The target is a response regulatory domain-containing protein from Cyanobacteriota. Its binding site spans helices and loops, with exposed nonpolar side chains bordered by charged ones.

Target sequence: MALVLIIDDAAFSRRMIRKFLQVDGYEILEASNGREGLEMVHKHQPNCVLADILMPEMNGFEFLQALQDEQLKIPTIIISADIQDGSRNQSYQLGAVNFINKPPKESELRAAVQQVLNTKE

Starting minibinder, 69 residues: MTEEEREDEAELRELVHLAKLAVMPAKSLGEFIERILELVPVAPNLDVALRFLKAAKEVYEEAERRRGQ

This is the structural model for those sequences.
Amino acid sequence: MALVLIIDDAAFSRRMIRKFLQVDGYEILEASNGREGLEMVHKHQPNCVLADILMPEMNGFEFLQALQDEQLKIPTIIISADIQDGSRNQSYQLGAVNFINKPPKESELRAAVQQVLNTKE
Amino acid sequence: MTEEEREDEAELRELVHLAKLAVMPAKSLGEFIERILELVPVAPNLDVALRFLKAAKEVYEEAERRRGQ
């Protein structure tokens, strides 16, 4: 069973993402900021991370940078309300494997996670 | 305002925020409606769902006014 970590400071956003992914049967972990998210990565070694950019304590860019600095190869999908091209480009430069605008389409979110998990086979 | 009513207002506010984000890239009314229909099941009850649909109509109309149509 694949383990998916959702990092987003808005509880509603985490609930929406969990509901969209529920049919696929993943084990879901949640964190409310990048710092907590990084701690969860260390403790649980999730197979996939879904992370927001705008978060307190440690934002999504800082989270991605921390994964790179620690050489942690955890595939991370950014899901963000920020529509600026710079945020998309920076996410990919910091190692994100996908970028999805909020609100995610259910089909797009599910396909993105499945692609990550199937590639890691 | 009761606690249930307060929670419903917060849920409605979040749904409306997402509709405002969804309307920006929507290329048609049909596309917008499809996005709204995916969000309706996230509502905690029927009353919030119906209020959300009414608010989504206003979101679309405001976006159309800004587009100059």
């Amino acid at each position: 069973m694949a383990l998916v970590l959702i990092i987003d400071d808005a509880a509603f956003s985490r609930r929406m993402i969990r509901k969209f992914l529920q049919v696929d049967g993943y084990e879901i972990l949640e964190a409310s900021n990048g710092r907590e998210g990084l701690e969860m990565v260390h403790k649980h070694q999730p197979n996939c991370v879904l992370a927001d950019i705008l978060m307190p304590e440690m934002n999504g860019f800082e989270f991605l940078q921390a994964l790179q600095d620690e050489q942690l190869k955890i595939p991370t999908i950014i899901i963000s309300a920020d529509i600026q091209d710079g945020s998309r480009n920076q996410s990919y430069q910091l190692g994100a494997v996908n970028f999805i605008n909020k609100p995610p389409k259910e089909s797009e979110l599910r396909a993105a996670v499945q692609q990550v998990l199937n590639t890691k086979e | 305002m009761t606690e249930e009513e307060r929670e419903d207002e917060a849920e409605l506010r979040e749904l409306v925020h997402l509709a405002k984000l969804a309307v920006m890239p929507a290329k048609s009314l049909g596309e917008f409606i499809e996005r709204i229909l995916e969000l309706v099941p996230v509502a905690p009850n029927l009353d919030v769902a119906l209020r959300f649909l009414k608010a989504a109509k206003e979101v679309y109309e405001e976006a159309e006014r800004r587009r100059g149509q």

The site includes the target's helical residues F12, S13, R15, M16, F20 and E106, and its loop residues A10, A81, I83 and K102 to K105. The binder faces them with its first two helices. All structures and binding effects here are computed estimates, which only experiments could confirm.

Problem: What does R35Y, in the binder's second helix, do to binding?

Solution: It brings a predicted loss. R35 hydrogen-bonds to the backbone of target P103 and rests against target K105, whereas the tyrosine candidate has no reliably modelled bound position. A rigid ring may fit poorly beside this loop. The starting design stays.

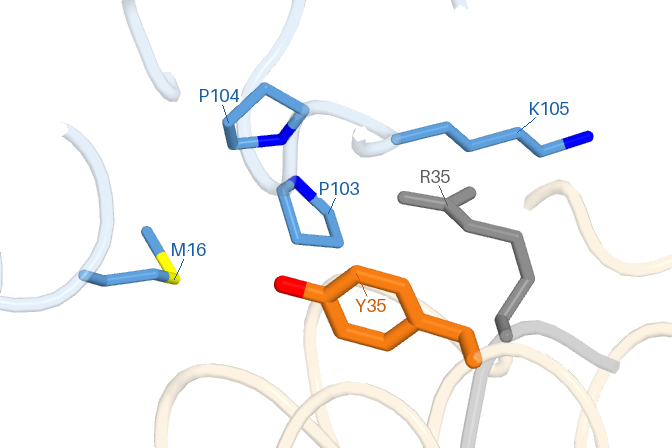
R35Y beside target P103, P104 and K105, with the old side chain gray, the new one orange and target residues blue. The close-ups each come from a single predicted structure, whose polar contacts are dashed; a bond that most other predictions lack is treated as absent in the text.

Problem: How does L39K, one turn along the same helix, compare?

Solution: It is predicted to diminish binding sharply. L39 only grazes target M16 and P103, yet with lysine the binder cannot be placed with confidence. These nonpolar neighbours probably offer a charge little compensation for lost water.

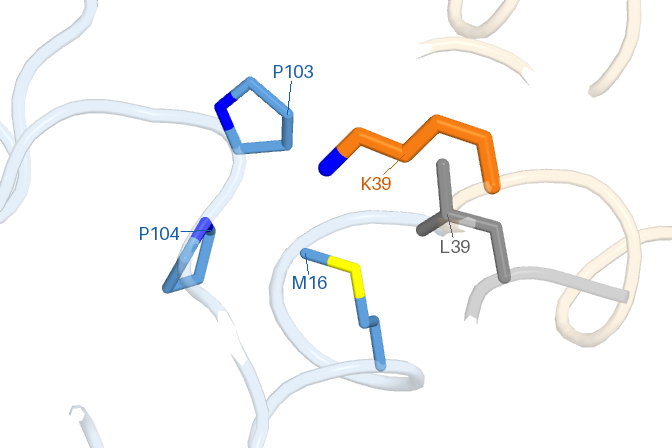
L39K near target M16, P103 and P104.

Problem: What follows from E11D+R35P, which alters both helices?

Solution: A large predicted gain makes this the best design so far. The shorter D11 retains glutamate's packing on target F12 and salt bridge to target R15. P35 gives up arginine's contacts and merely brushes target P103. Elsewhere, binder E14 gains a hydrogen bond to target S13, binder L18 trades target M16 for K102, and binder L39 picks up M16. The interface seems to settle differently, but neither edit can be credited alone. Both carry forward.

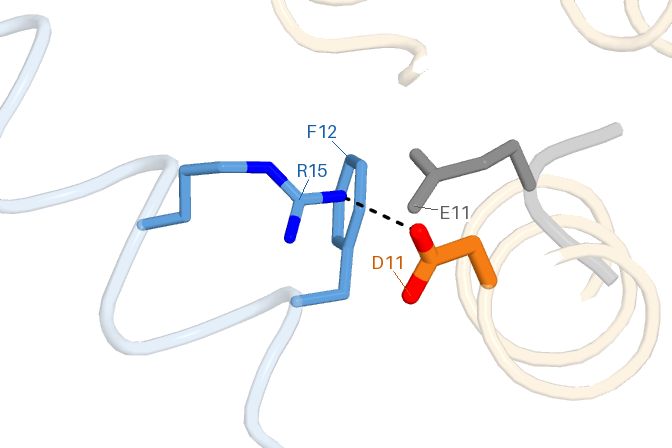
E11D with target F12 and R15.

Problem: Does L21I, a swap of isomers in the first helix, matter?

Solution: Yes, the predicted loss is large. Leucine lies against target A81 and K102; isoleucine keeps only A81, though binder V42 gains contact with target K19. Branching nearer the backbone may prevent this side chain from spanning both loops.

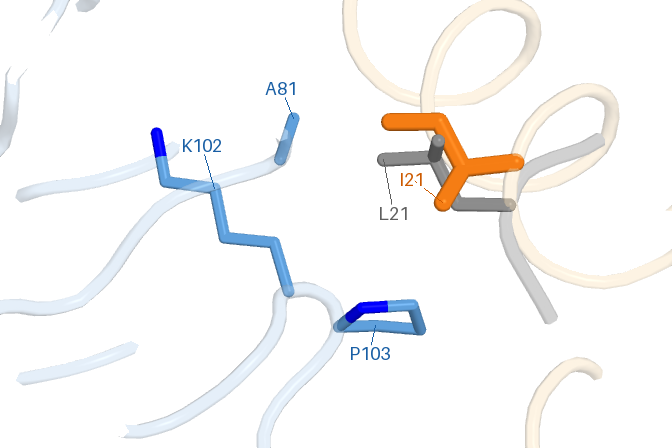
L21I among target A81, K102 and P103.

Problem: What happens with L18W, also in the first helix?

Solution: Predicted binding falls steeply. L18 nestles among target F12, K102 and P103, while tryptophan yields no dependable complex. The space between target helix and loop is probably too tight for its rings.

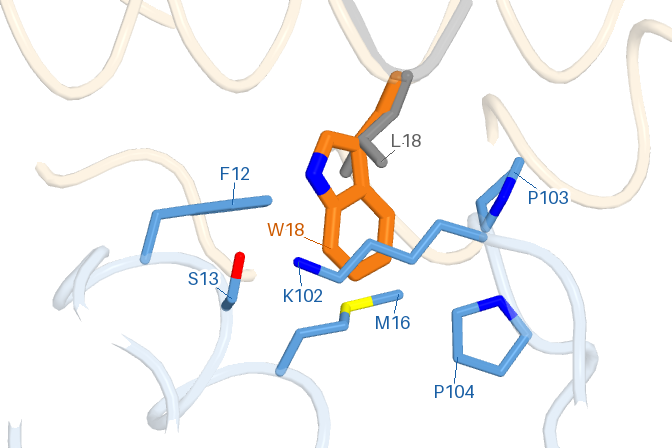
L18W amid target F12, M16, K102 and P103.

Problem: How does the first-helix pair L18D+A22L fare?

Solution: It gives a large predicted loss. Binder L18 and A22 both meet target P103 beforehand; afterwards the binding arrangement is uncertain. Aspartate may bury a charge and leucine may crowd the proline, but their effects cannot be separated.

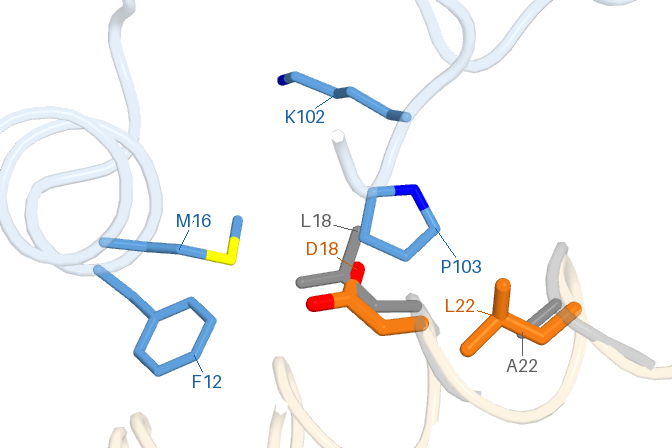
L18D+A22L facing target F12, K102 and P103.

Problem: And L18Y+L21N, along that same face?

Solution: This too is predicted to diminish binding greatly. Together the leucines cover target F12, A81, K102 and P103, and no trustworthy placement emerges without them. Tyrosine's bulk, asparagine's polarity or both could be responsible.

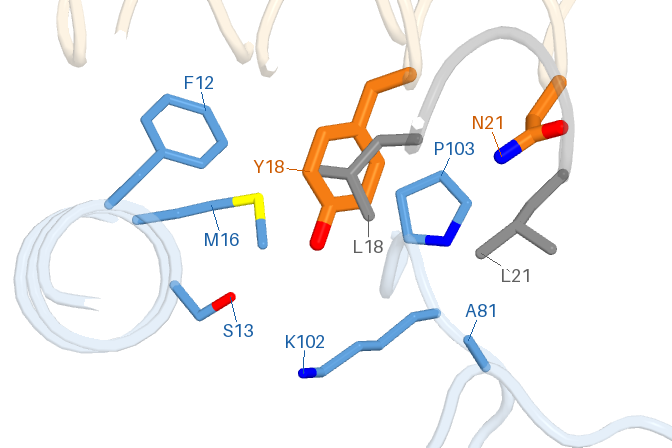
L18Y+L21N with target F12, A81, K102 and P103.

Problem: What is the effect of L15I in the first helix?

Solution: The result is a predicted loss. Either isomer packs against target F12, and the candidate even adds contacts, from binder E14 to target A10 and binder L39 to target F12 and P103. The contacts do not explain this outcome.

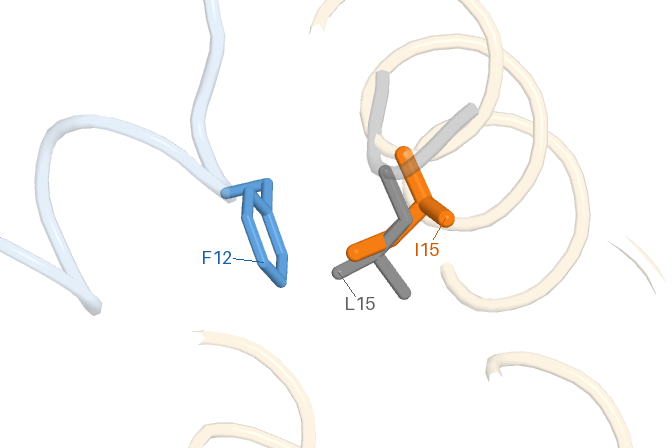
L15I next to target F12.

Problem: What does the same swap do in the second helix, as L39I?

Solution: It is predicted to boost binding and joins the best design so far. Isoleucine preserves leucine's contact with target M16. Binder E14 now reaches target A10 and binder L18 regains M16, although binder V42 loses a backbone hydrogen bond to target R15. The new shape may help neighbours settle while keeping the patch nonpolar.

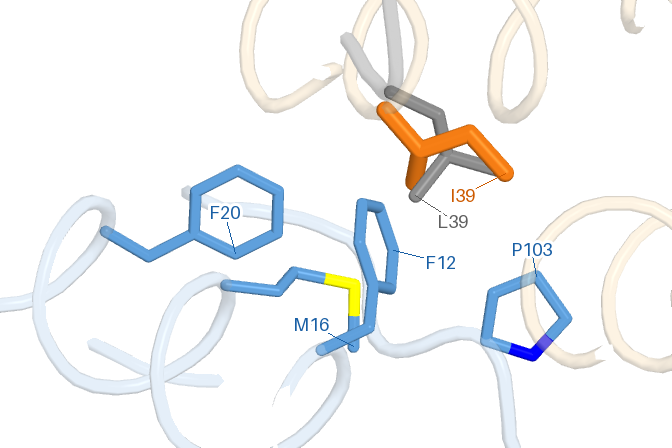
L39I near target F12, M16, F20 and P103.

Problem: How does binding respond to E14I in the first helix?

Solution: There is a large predicted loss. E14 lies against target A10 and F12 and hydrogen-bonds to target S13. Isoleucine's side chain cannot make that bond, which may be why no convincing complex is found.

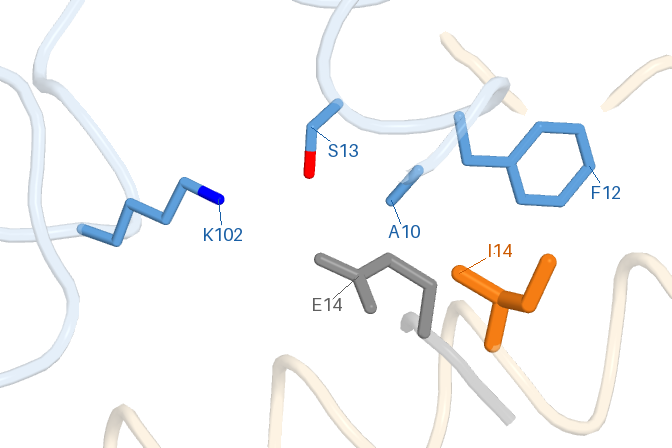
E14I beside target A10, F12 and S13.

Problem: What comes of H17M+E38D, in the first and second helices respectively?

Solution: The pair is predicted to diminish binding. H17 skims target A81, while methionine finds no lasting partner. D38, like E38, touches target F20 and hydrogen-bonds to the backbone of target E106, near that residue's negative charge. It adds packing on E106, and binder E34 meets target K105. These contacts reveal neither a clear cause nor which edit matters.

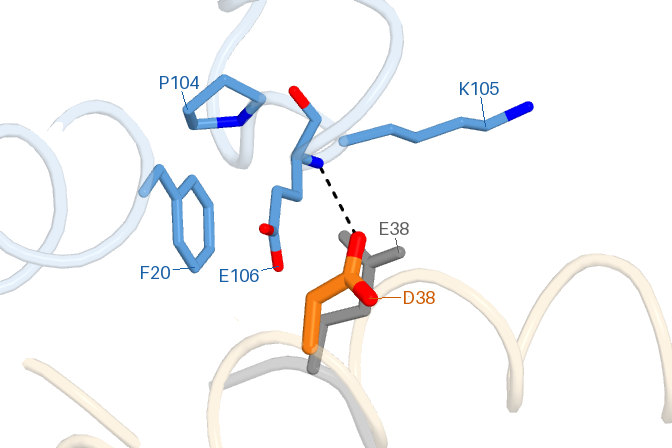
E38D with target F20, K105 and E106.

Problem: Where does the first-helix edit A22W lead?

Solution: It leads to a large predicted loss. Tryptophan touches target P103 as alanine does, but binder L21 loses target K102, while binder I39 gains target F12. The bulk plausibly shifts the helix against the loop.

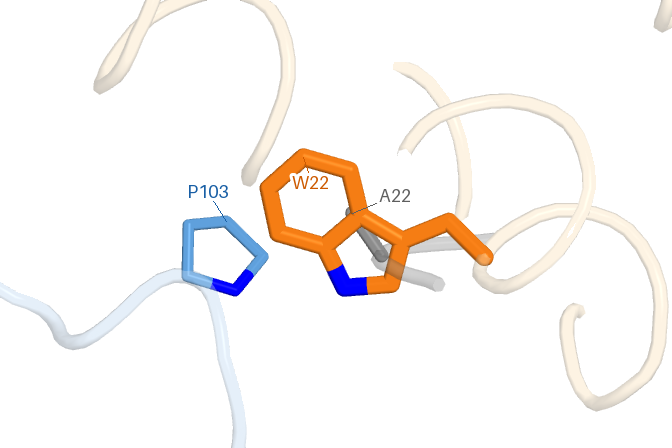
A22W against target P103.

Problem: What does D11V do, earlier in that helix?

Solution: It is predicted to diminish binding severely. D11 packs against target F12 and pairs with target R15; with valine, the binder's position is unresolved. Removing the salt bridge is a likely cause, since both acidic residues tried here form it.

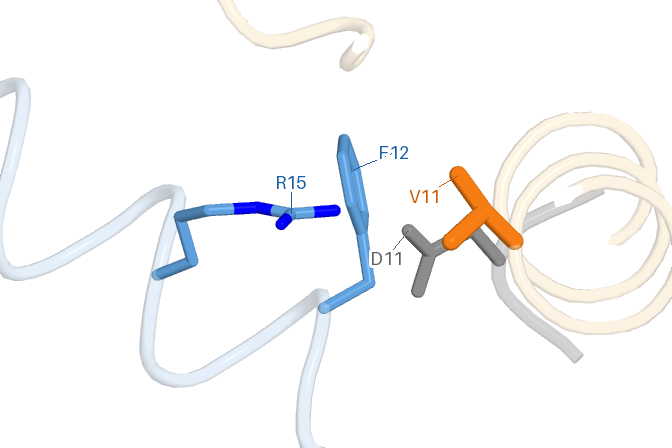
D11V near target F12 and R15.

Problem: How does M24I, late in the first helix, compare?

Solution: Predicted binding is essentially unchanged, and M24 stays. Methionine rests on target I83, which isoleucine hardly reaches, suggesting that this contact contributes little.

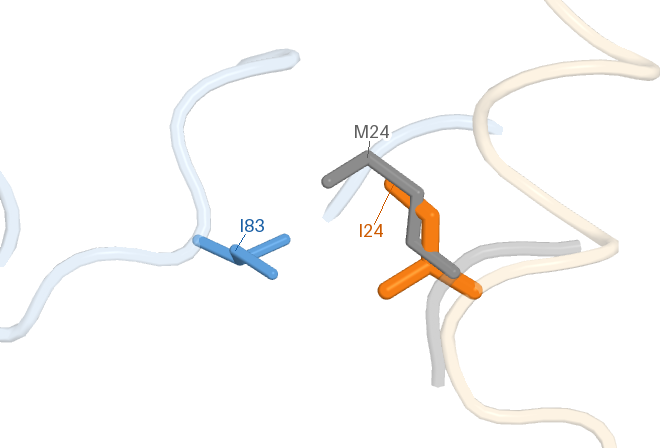
M24I beside target I83.

Problem: What about E38W in the second helix?

Solution: A large predicted loss follows. Tryptophan removes the like-charge pairing with target E106, but also the hydrogen bond to its backbone, and only grazes target F20. Binder M24 loses target I83, and binder I39 moves from target M16 to F12 and P103. Glutamate's bond and fit may outweigh its repulsion.

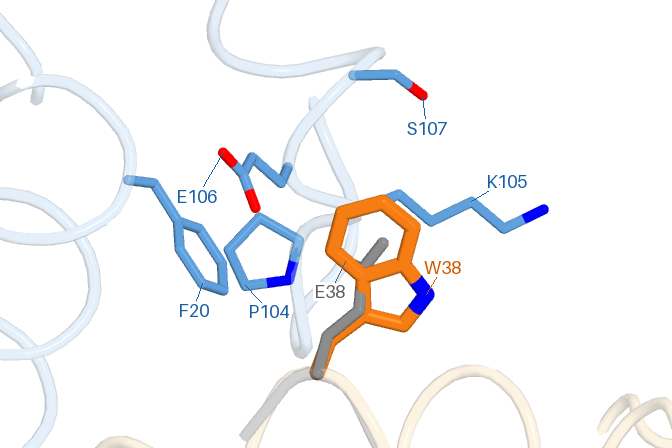
E38W among target F20, K105 and E106.

Problem: Back in the first helix, how does L15M fare?

Solution: It delivers a predicted gain and becomes the best design so far. Methionine keeps leucine's contact with target F12, binder I39 shifts from target M16 to F12, and binder V42 recovers its backbone hydrogen bond to target R15. A flexible, unbranched chain may accommodate the ring better than leucine or isoleucine.

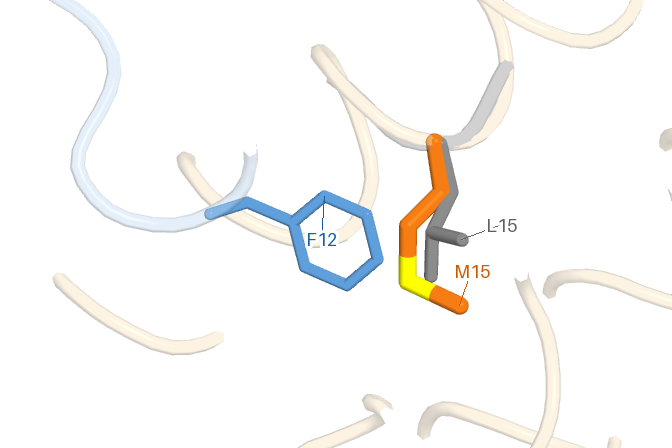
L15M against target F12.

Problem: What results from M15V+A43D, which also alters the loop after the second helix?

Solution: The predicted loss is large. M15 packs against target F12 and A43 just brushes it; the edited binder has no well-defined placement. Valine may be too short, or aspartate unwelcome near the ring, but this candidate isolates neither.

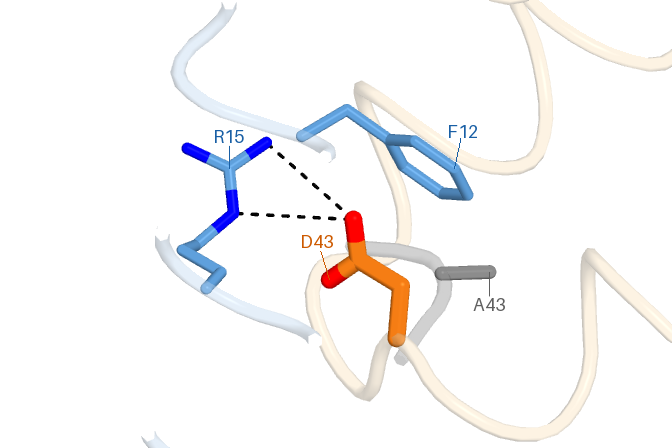
A43D near target F12 and R15.

Problem: Does E34I, in the second helix, change anything?

Solution: Predicted binding stays about level, so E34 is retained. Glutamate scarcely meets target K105 and isoleucine has no persistent target contact, as expected of a peripheral position.

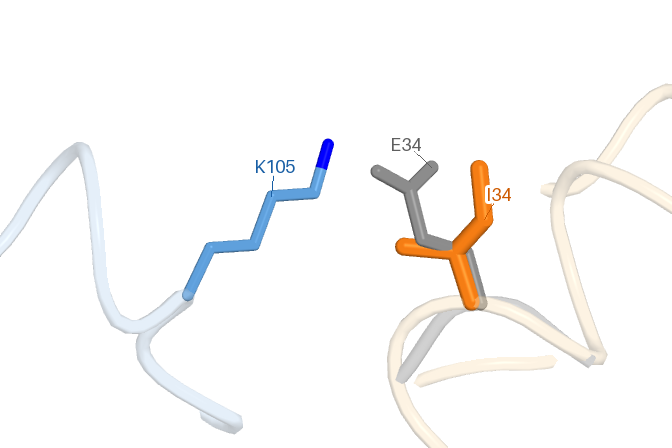
E34I beside target K105.

The best design overall carries E11D+L15M+R35P+L39I, with a large predicted gain over the start and a confidently modelled interface.

Its sequence: MTEEEREDEADLREMVHLAKLAVMPAKSLGEFIEPILEIVPVAPNLDVALRFLKAAKEVYEEAERRRGQ

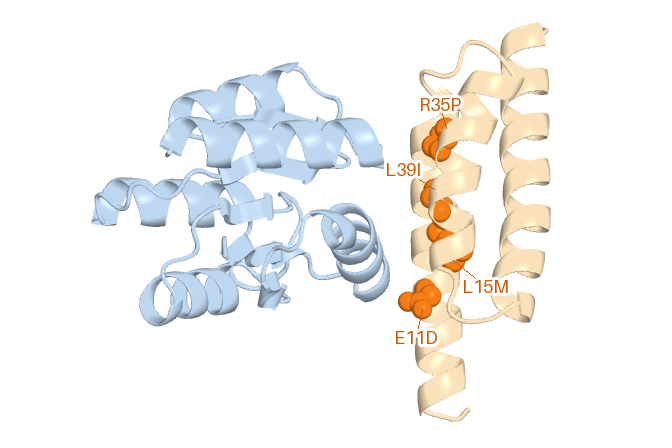
The final complex, with the target pale blue, the binder pale orange and side chains that differ from the start as orange spheres.

The predictions favor a closely fitted nonpolar face over target F12, M16 and the K102–P103 loop. On the binder, that means flexible methionine at 15, leucines at 18 and 21, small alanine at 22, and isoleucine at 39, supported by V42.

Around this face they favor acidic binder residues with specific partners: D11 for target R15, E14 for target S13, and E38 for the backbone of target E106. Binder P35 is favored alongside D11, though its separate contribution is unknown, while positions 24 and 34 tolerate isoleucine.

The predictions argue against large aromatics at binder positions 18, 22, 35 and 38, lysine at 39, isoleucine at 15 or 21, and nonpolar replacements at 11 or 14. Added contacts alone do not ensure a predicted gain; shape and polar pairing appear to matter more.